User: The target is a 3'-5' exonuclease domain-containing protein from Ananas comosus. How does this 70-residue minibinder sit on it?

Target: MASSSNGGIAANGGIAVNGGIAANRGIAVNGGIAANGGIAANGGIAGINYVVLIFEGAFSVRTTVTSSPQVASSWVQQVLRSWGSLPIGLVKVVGLTIEPQPNLLPGDDHPAAVLQLCVDQDCLIFQLLHCNSAIPPALRSFLNDPHFVFVGIDIDRNADRLQREHGLSVMKKKDLRLLAALALQNWDLLGADMKLLVREVMVVEMERPEAVRTSAWQQRVLSSQQIAYACAGAFASSELGNILLAD

Starting design: KEIIKKEFDNPEELIEYVKSLSSSPNSKINKLTIRGSNPIIEDVLFDAKKYKFVAFKYGDKYILVVIEKN

Backbone model:
């Protein structure tokens, strides 16, 4: 069970954001021998790589899904090699989203289950609830690295959740609703969801199925629909930030 | 700062629109990328200190987001 995808094309529910289906093209992580616990690996790191097609195939996003601190650290190190040496005052935009465990009963306040980070066309989907409380130091440093600005819908609230629930702070952050409302002089955007922001800023109709939004994000093995949804949200956040922060 | 969104039926019209914006003496040849699975990369004269372009294929259309800086 190391892989939610065996690298093949899923029949009906493949990884498709805008009508395309993409097979897993990652490294051979899930070709190894699993020790236990939903990992089908040869004792290697339990990361699974996907290519998610977004905006009717206009973009292909390399997506790493993991609960392994080591895989998350490797992903961060790759990003830092590409972007971590920009001069002070120049920053790289990172899309940041979370998916909470759903609140099924009044009074439920379940922790954030999944953290997504997207830089250009590289996305990490990190399963916070399955890393045995071993948040990697590289991820902590990345979220506080002055070379990056993190953008998302309701990002201050989500950053507060990450700090409270997982001890993760985010140094430089900007709210996409506020950025869009100011840039377009359209105050209705202060309450916008992702679909509306993407339509208004990019002229794109983005699929955001309610059944996926409210699904069981605490599952140890995420479905292809959940992976596509999470990736698309983080990628769209990154692209909105790239547009809205270009002044 | 101003953000303008345009749709075109083909990449040539998109590229011609970008060319039409750039009459500044500060214009230089820059790469304009129309992003997608088969990206189109064109050397186009424009003022990169004044404009940023985000261009991509979306279905049968080509979308251009023009960001005028400052």
């Amino acid at each position: 069970m190391a892989s939610s995808s065996n690298g093949g094309i899923a029949a009906n529910g493949g990884i498709a954001v805008n009508g395309g289906i993409a097979a897993n093209r990652g490294i051979a992580v899930n070709g190894g021998i699993a020790a236990n616990g939903g990992i089908a690996a040869n004792g290697g790191i339990a990361g699974i790589n996907y290519v998610v097609l977004i905006f009717e195939g206009a973009f292909s996003v390399r997506t790493t899904v993991t609960s392994s601190p080591q895989v998350a650290s490797s992903w961060v190190q790759q990003v830092l090699r590409s972007w971590g040496s920009l001069p002070i005052g120049l920053v790289k935009v990172v899309g940041l989203t979370i998916e909470p465990q759903p609140n099924l009963l009044p009074g439920d306040d379940h922790p954030a289950a999944v953290l997504q980070l997207c830089v250009d066309q590289d996305c990490l989907i990190f399963q916070l609830l399955h890393c045995n409380s071993a948040i990697p130091p590289a991820l902590r440093s990345f979220l506080n690295d002055p070379h990056f600005v993190f953008v998302g819908i309701d990002i201050d609230r989500n950053a507060d959740r990450l700090q409270r629930e997982h001890g993760l702070s985010v140094m430089k952050k900007k709210d996409l609703r506020l950025l869009a409302a100011l840039a377009l002089q359209n105050w209705d955007l202060l309450g916008a969801d992702m679909k509306l922001l993407v339509r208004e800023v990019m002229v794109v109709e983005m699929e955001r199925p309610e059944a996926v939004r409210t699904s069981a994000w605490q599952q140890r093995v995420l479905s292809s629909q959940q992976i596509a949804y999470a990736c698309a949200g983080a990628f769209a956040s990154s692209e909105l930030g790239n547009i809205l922060l270009a002044d | 700062k101003e953000i303008i969104k345009k749709e075109f039926d083909n990449p040539e019209e998109l590229i011609e629109y970008v060319k039409s914006l750039s009459s500044s003496p500060n214009s230089k040849i820059n790469k304009l990328t129309i992003r997608g699975s088969n990206p189109i990369i064109e050397d186009v004269l424009f003022d990169a200190k004044k404009y940023k372009f985000v261009a991509f294929k979306y279905g049968d259309k080509y979308i251009l987001v023009v960001i005028e800086k400052n």

Advisor: It lays its strands across a largely hydrophobic patch. Binder F56 rests on target F59, M202 and V204, while binder Y58 lies against target F55, E56 and V204 and hydrogen-bonds to the target's E205 backbone. Aliphatic side chains cover target V203 and I243, and lysines reach the target's backbone. All structures and outcomes here are computed, with no measurement behind them.

User: What do S37->T and I63->R do?

Advisor: Predicted affinity is lower than for the start, and the variant has no reliable pose. Binder S37 only grazes target G57, while I63 covers target V203, where a charged arginine may fit poorly.

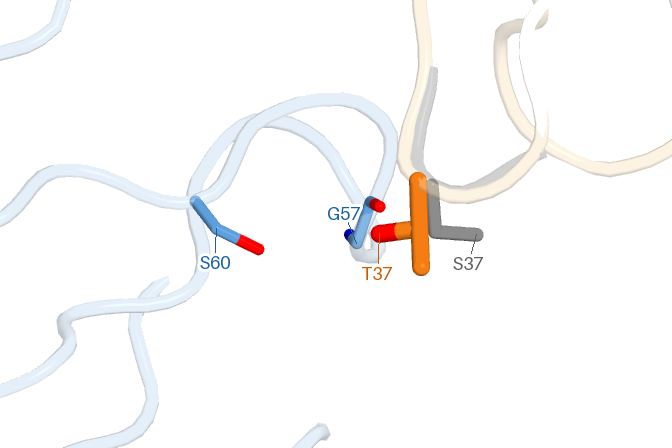
S37->T is overlaid on the earlier pose near target G57 and S60, with the old side chain gray, the new one orange and target residues blue. Only one of the repeated predictions is pictured each time, with dashes for its possible hydrogen bonds; only those that persist from model to model count as bonds in the text.

User: And K52->V with Y58->L?

Advisor: This variant underperforms badly in silico and cannot be placed with confidence. Neither new side chain can form the hydrogen bonds that binder K52 and Y58 make to the backbone of target N242 and E205, a plausible cost.

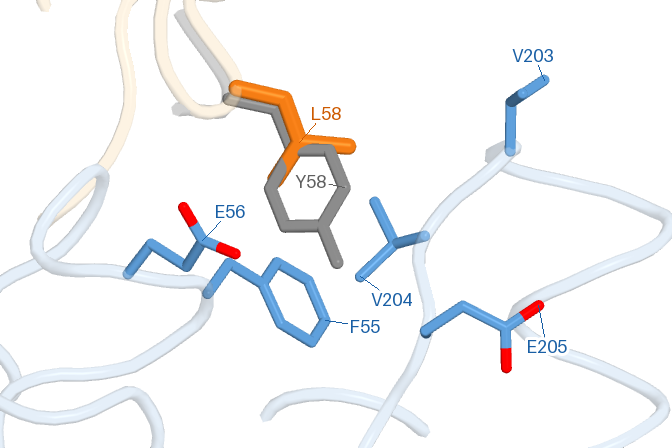
Y58->L is overlaid on the earlier pose near target F55, E56, V204 and E205.

User: How about K1->Y and V65->R?

Advisor: The pair is computed to be strongly unfavorable, leaving the pose uncertain. Tyrosine cannot reproduce binder K1's salt bridge with target D247, and arginine would put a charge where V65 meets target I243. Either could hurt.

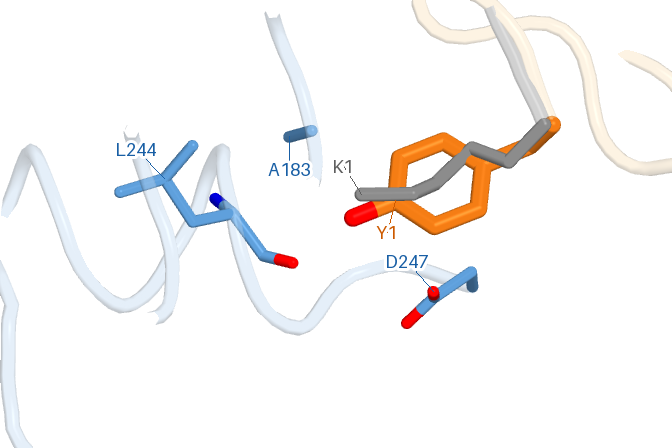
K1->Y is overlaid on the earlier pose near target A183, L244 and D247.

User: What about E7->D and S37->R?

Advisor: Predicted affinity is much higher, making this the running best. Binder R37 rests against target G57, which serine only brushes, while the shorter D7 gives up E7's contact with target V203. Fuller loop contact may help, as may withdrawing an acid from a hydrophobic spot.

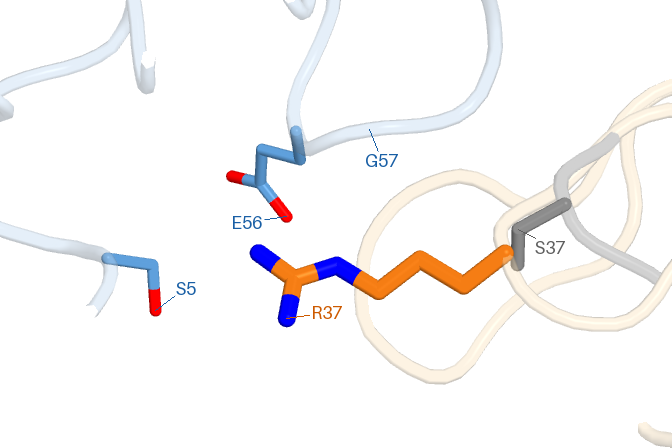
S37->R is shown with target S5, E56 and G57.

User: On that design, what do F56->L and I63->L do?

Advisor: They underperform sharply in silico, with no dependable pose. Binder F56 spans target A58, F59, M202 and V204, and leucine probably fills that space less well. The other swap may also alter the fit against target V203.

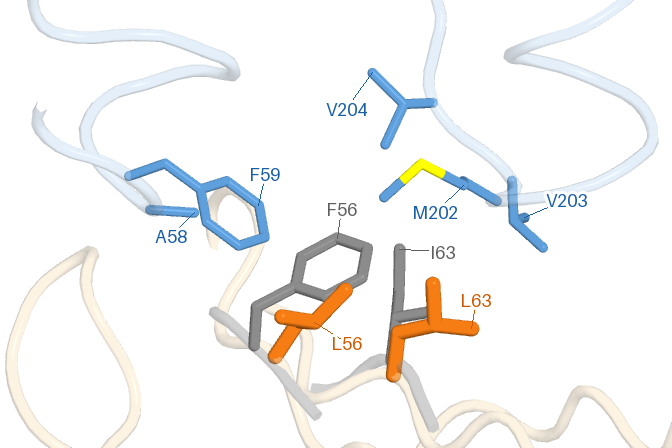
F56->L and I63->L are overlaid on the earlier pose near target F59, M202, V203 and V204.

User: And K1->M with V65->Y?

Advisor: Predicted affinity is far lower, and the placement is unreliable. Methionine lacks the amine that binder K1 offers the backbone of target L244, and tyrosine may be too bulky for valine's place beside target I243.

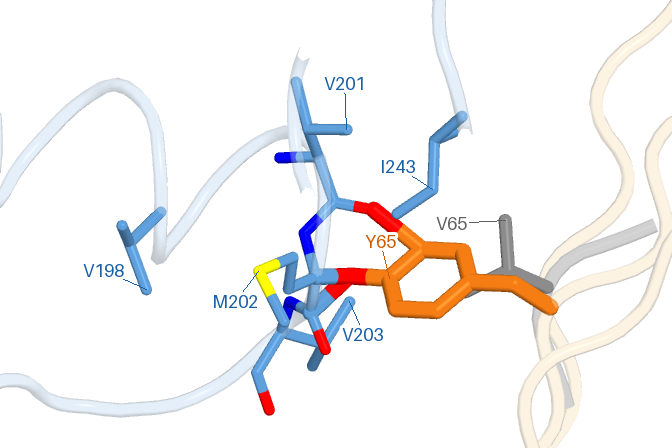
V65->Y is shown with target V201, M202, V203 and I243.

User: How do I3->L and R35->Y fare?

Advisor: They are computed to be very unfavorable. In the running best, binder I3 touches target I243 and R35 lies on target F59. No trustworthy pose emerges for the variant, so the contacts leave the drop unexplained.

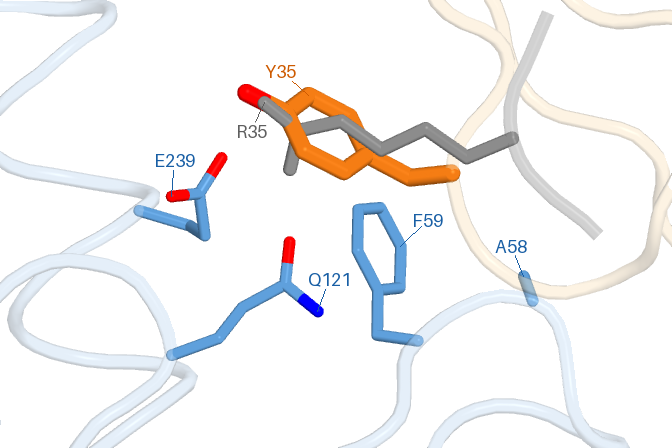
R35->Y is overlaid on the earlier pose near target F59, Q121 and E239.

User: What about E2->K and R37->P?

Advisor: This variant outperforms the running best in silico and replaces it. Binder P37 keeps the contact with target G57, and position 2 has no lasting contact either way. Proline may stiffen the loop, but the contacts alone do not explain the gain.

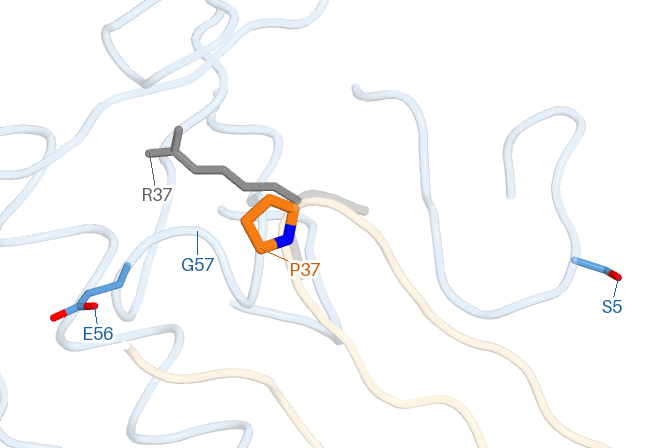
R37->P is shown with target S5, E56 and G57.

User: And G36->Q with P37->Y?

Advisor: Predicted affinity is much lower, with no settled pose. Binder G36 skims target G57 and A58, and P37 sits on that same glycine. Two larger side chains might crowd this close approach or reshape the loop.

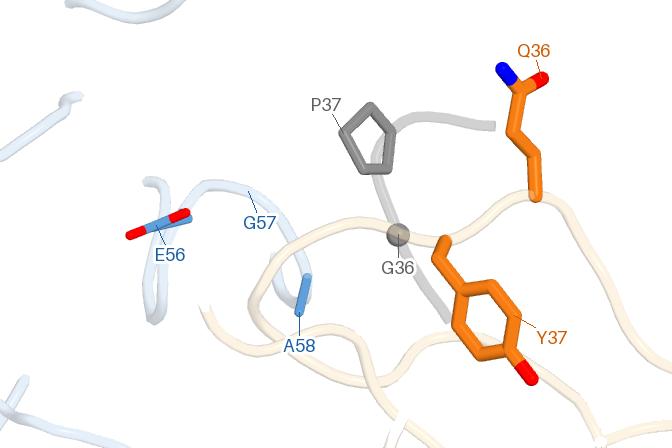
G36->Q and P37->Y are overlaid on the earlier pose near target E56, G57 and A58.

User: What happens with K5->H, R35->Y and P37->W?

Advisor: The trio underperforms heavily in silico. Binder H5 hydrogen-bonds to the backbone of target V201 instead of E200. Binder Y35 keeps target F59 but loses the hydrogen bond to target Q121, and W37 moves from target G57 to L53. Binder I63 also leaves target V203, suggesting a disturbed fit.

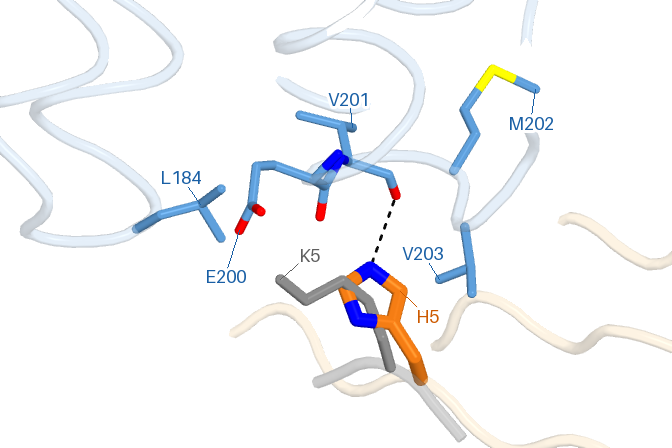
K5->H is shown with target E200, V201 and V203.

User: And G36->I, F56->M and Y58->L?

Advisor: Together they are computed to be highly unfavorable, and no clear pose results. Both aromatic rings flanking target V204 are gone, which probably weakens the packing, and isoleucine may strain the binder's loop.

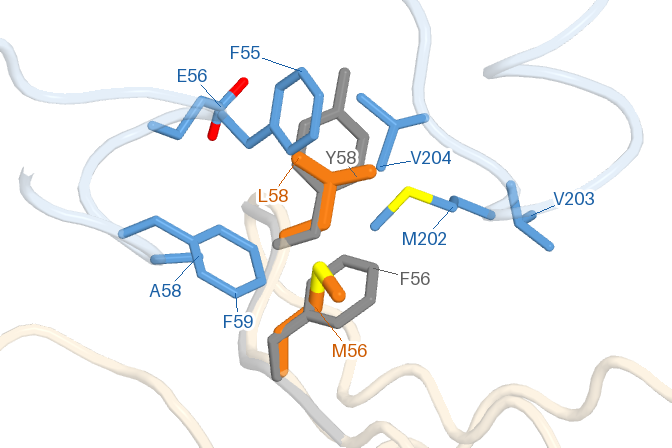
Y58->L and F56->M are overlaid on the earlier pose near target F55, F59, M202 and V204.

User: How about Y58->N with K69->N?

Advisor: Predicted affinity is far lower. Binder N58 still reaches target V204 but loses target F55, E56 and the E205 hydrogen bond. Binder N69 gains a hydrogen bond to the backbone of target D247, while K52 loses its bond to target N242. The losses appear to outweigh that gain.

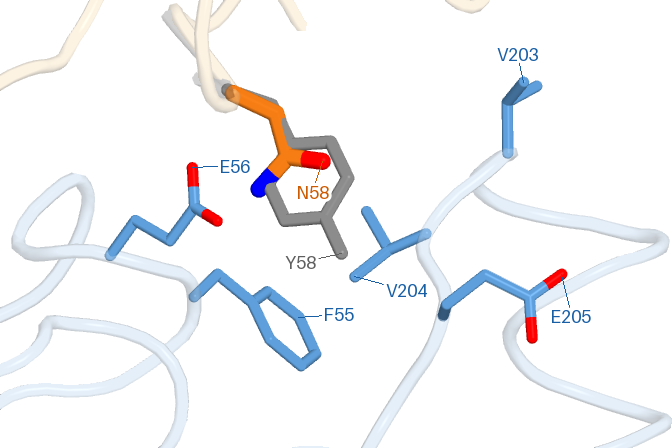
Y58->N is shown with target F55, E56, V204 and E205.

User: What do P37->N and Y58->F do?

Advisor: They underperform by a wide margin in silico. Binder F58 keeps the ring contacts but cannot hydrogen-bond to target E205, and F56 slips off target A58. Binder N37 adds hydrogen bonds to target G57, A58 and S60. This suggests the tyrosine hydroxyl matters, although losing proline could contribute.

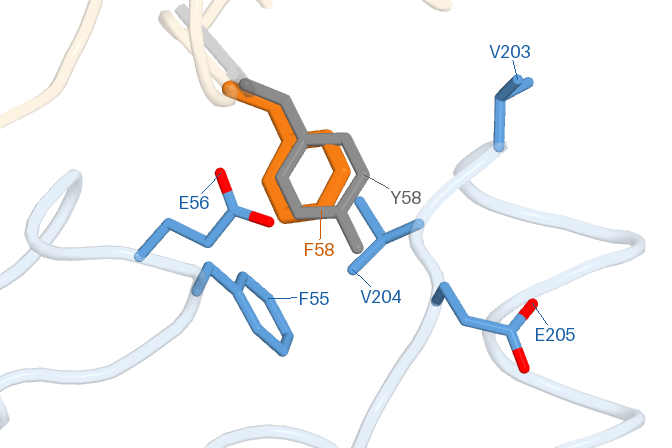
Y58->F is shown with target F55, E56, V204 and E205.

User: And I3->L, R35->F and Y58->K?

Advisor: This set is computed to be strongly unfavorable, without a credible pose. Binder I3 touches target L184 in the running best, and leucine may fit differently. Phenylalanine cannot supply R35's hydrogen bond to target Q121, and lysine is probably a poor substitute for a ring against target F55 and V204.

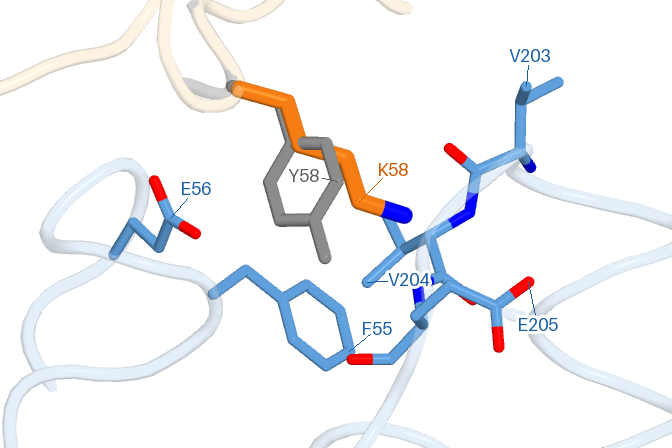
Y58->K is overlaid on the earlier pose near target F55, E56, V204 and E205.

User: What about D7->V, R35->Q and F56->Y?

Advisor: Predicted affinity is higher, and this becomes the running best. Binder Y56 stays on target F59, M202 and V204 and adds a hydrogen bond to the M202 backbone. Binder Q35 keeps target F59, and V7 brushes target V203. The hydrogen bond to target Q121 goes, as do the ring's contact with target A58 and binder V54's with target I243. The new hydroxyl may drive the gain, but no variant isolates it.

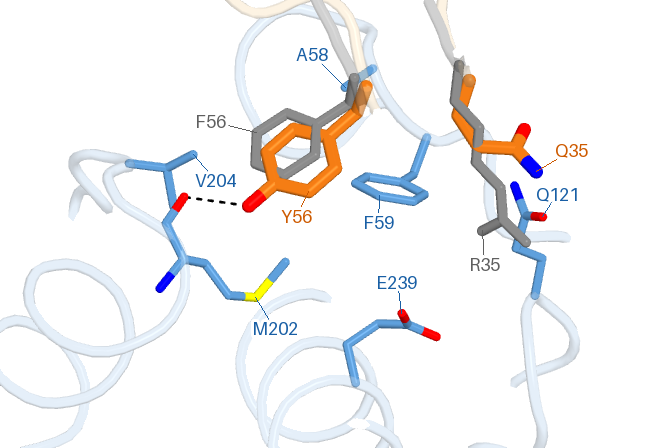
F56->Y and R35->Q are shown with target F59, Q121, M202 and V204.

User: How do K1->Y and Y58->H fare?

Advisor: They underperform severely in silico, and the pose is in doubt. Binder K1's hydrogen bond to target L244 is at risk, and the smaller histidine may not both cover target F55 and reach target E205 as Y58 does.

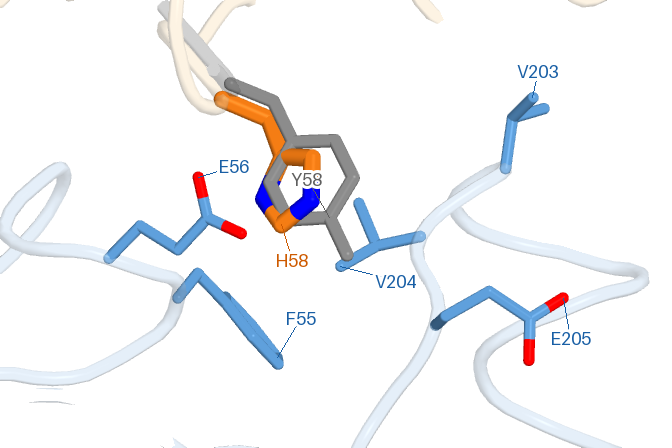
Y58->H is shown with target F55, E56, V204 and E205.

User: And Y58->L with I63->L?

Advisor: Predicted affinity is much lower, with no convincing placement. Leucine offers neither a ring for target F55 nor a hydroxyl for target E205, a likely cost, though reshaping the contact with target V203 may matter too.

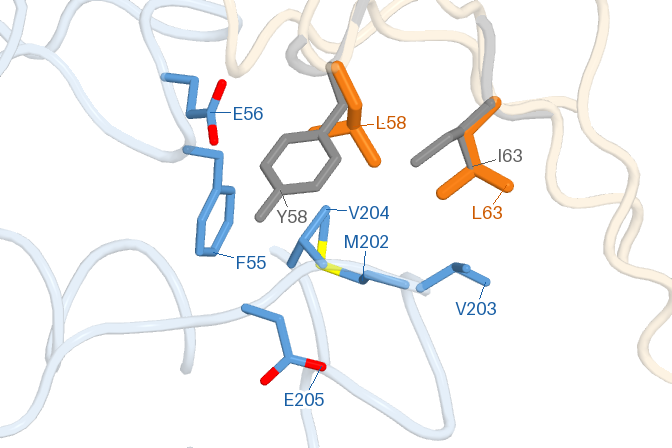
Y58->L and I63->L are overlaid on the earlier pose near target F55, V203, V204 and E205.

User: Which design is best overall?

Advisor: It is the one carrying E2->K, E7->V, R35->Q, S37->P and F56->Y relative to the start. Its predicted affinity is far higher than the start's, and its interface is modelled with confidence.

Best design: KKIIKKVFDNPEELIEYVKSLSSSPNSKINKLTIQGPNPIIEDVLFDAKKYKFVAYKYGDKYILVVIEKN

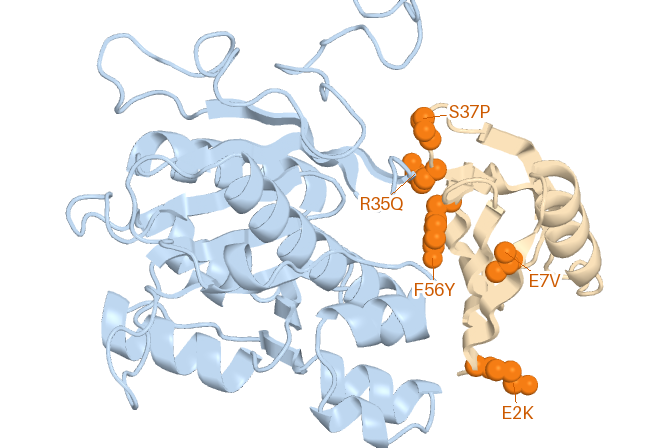
The final complex shows the target in pale blue, the binder in pale orange and side chains that differ from the start as orange spheres.

User: What does this target want from a binder?

Advisor: The predictions favor two tyrosines that cover hydrophobic surface while hydrogen-bonding to backbone: binder Y56 at target F59, M202 and V204, and binder Y58 at target F55, E56, V204 and E205. Around them they favor branched aliphatic residues, with I3 on target L184, I63 on target V203, and V65 and I67 on target I243. Binder lysines K1, K5 and K52 supply hydrogen bonds to the backbone of target L244, E200 and N242. Binder Q35 lies on target F59, and a compact G36 and P37 loop fits against target G57 and A58.

The predictions argue against replacing binder Y58, losing the ring at 56, enlarging G36, removing K1, or putting charge or bulk at 63 and 65. Because every variant combines swaps, these are patterns across variants, and the effect of any single swap remains an inference.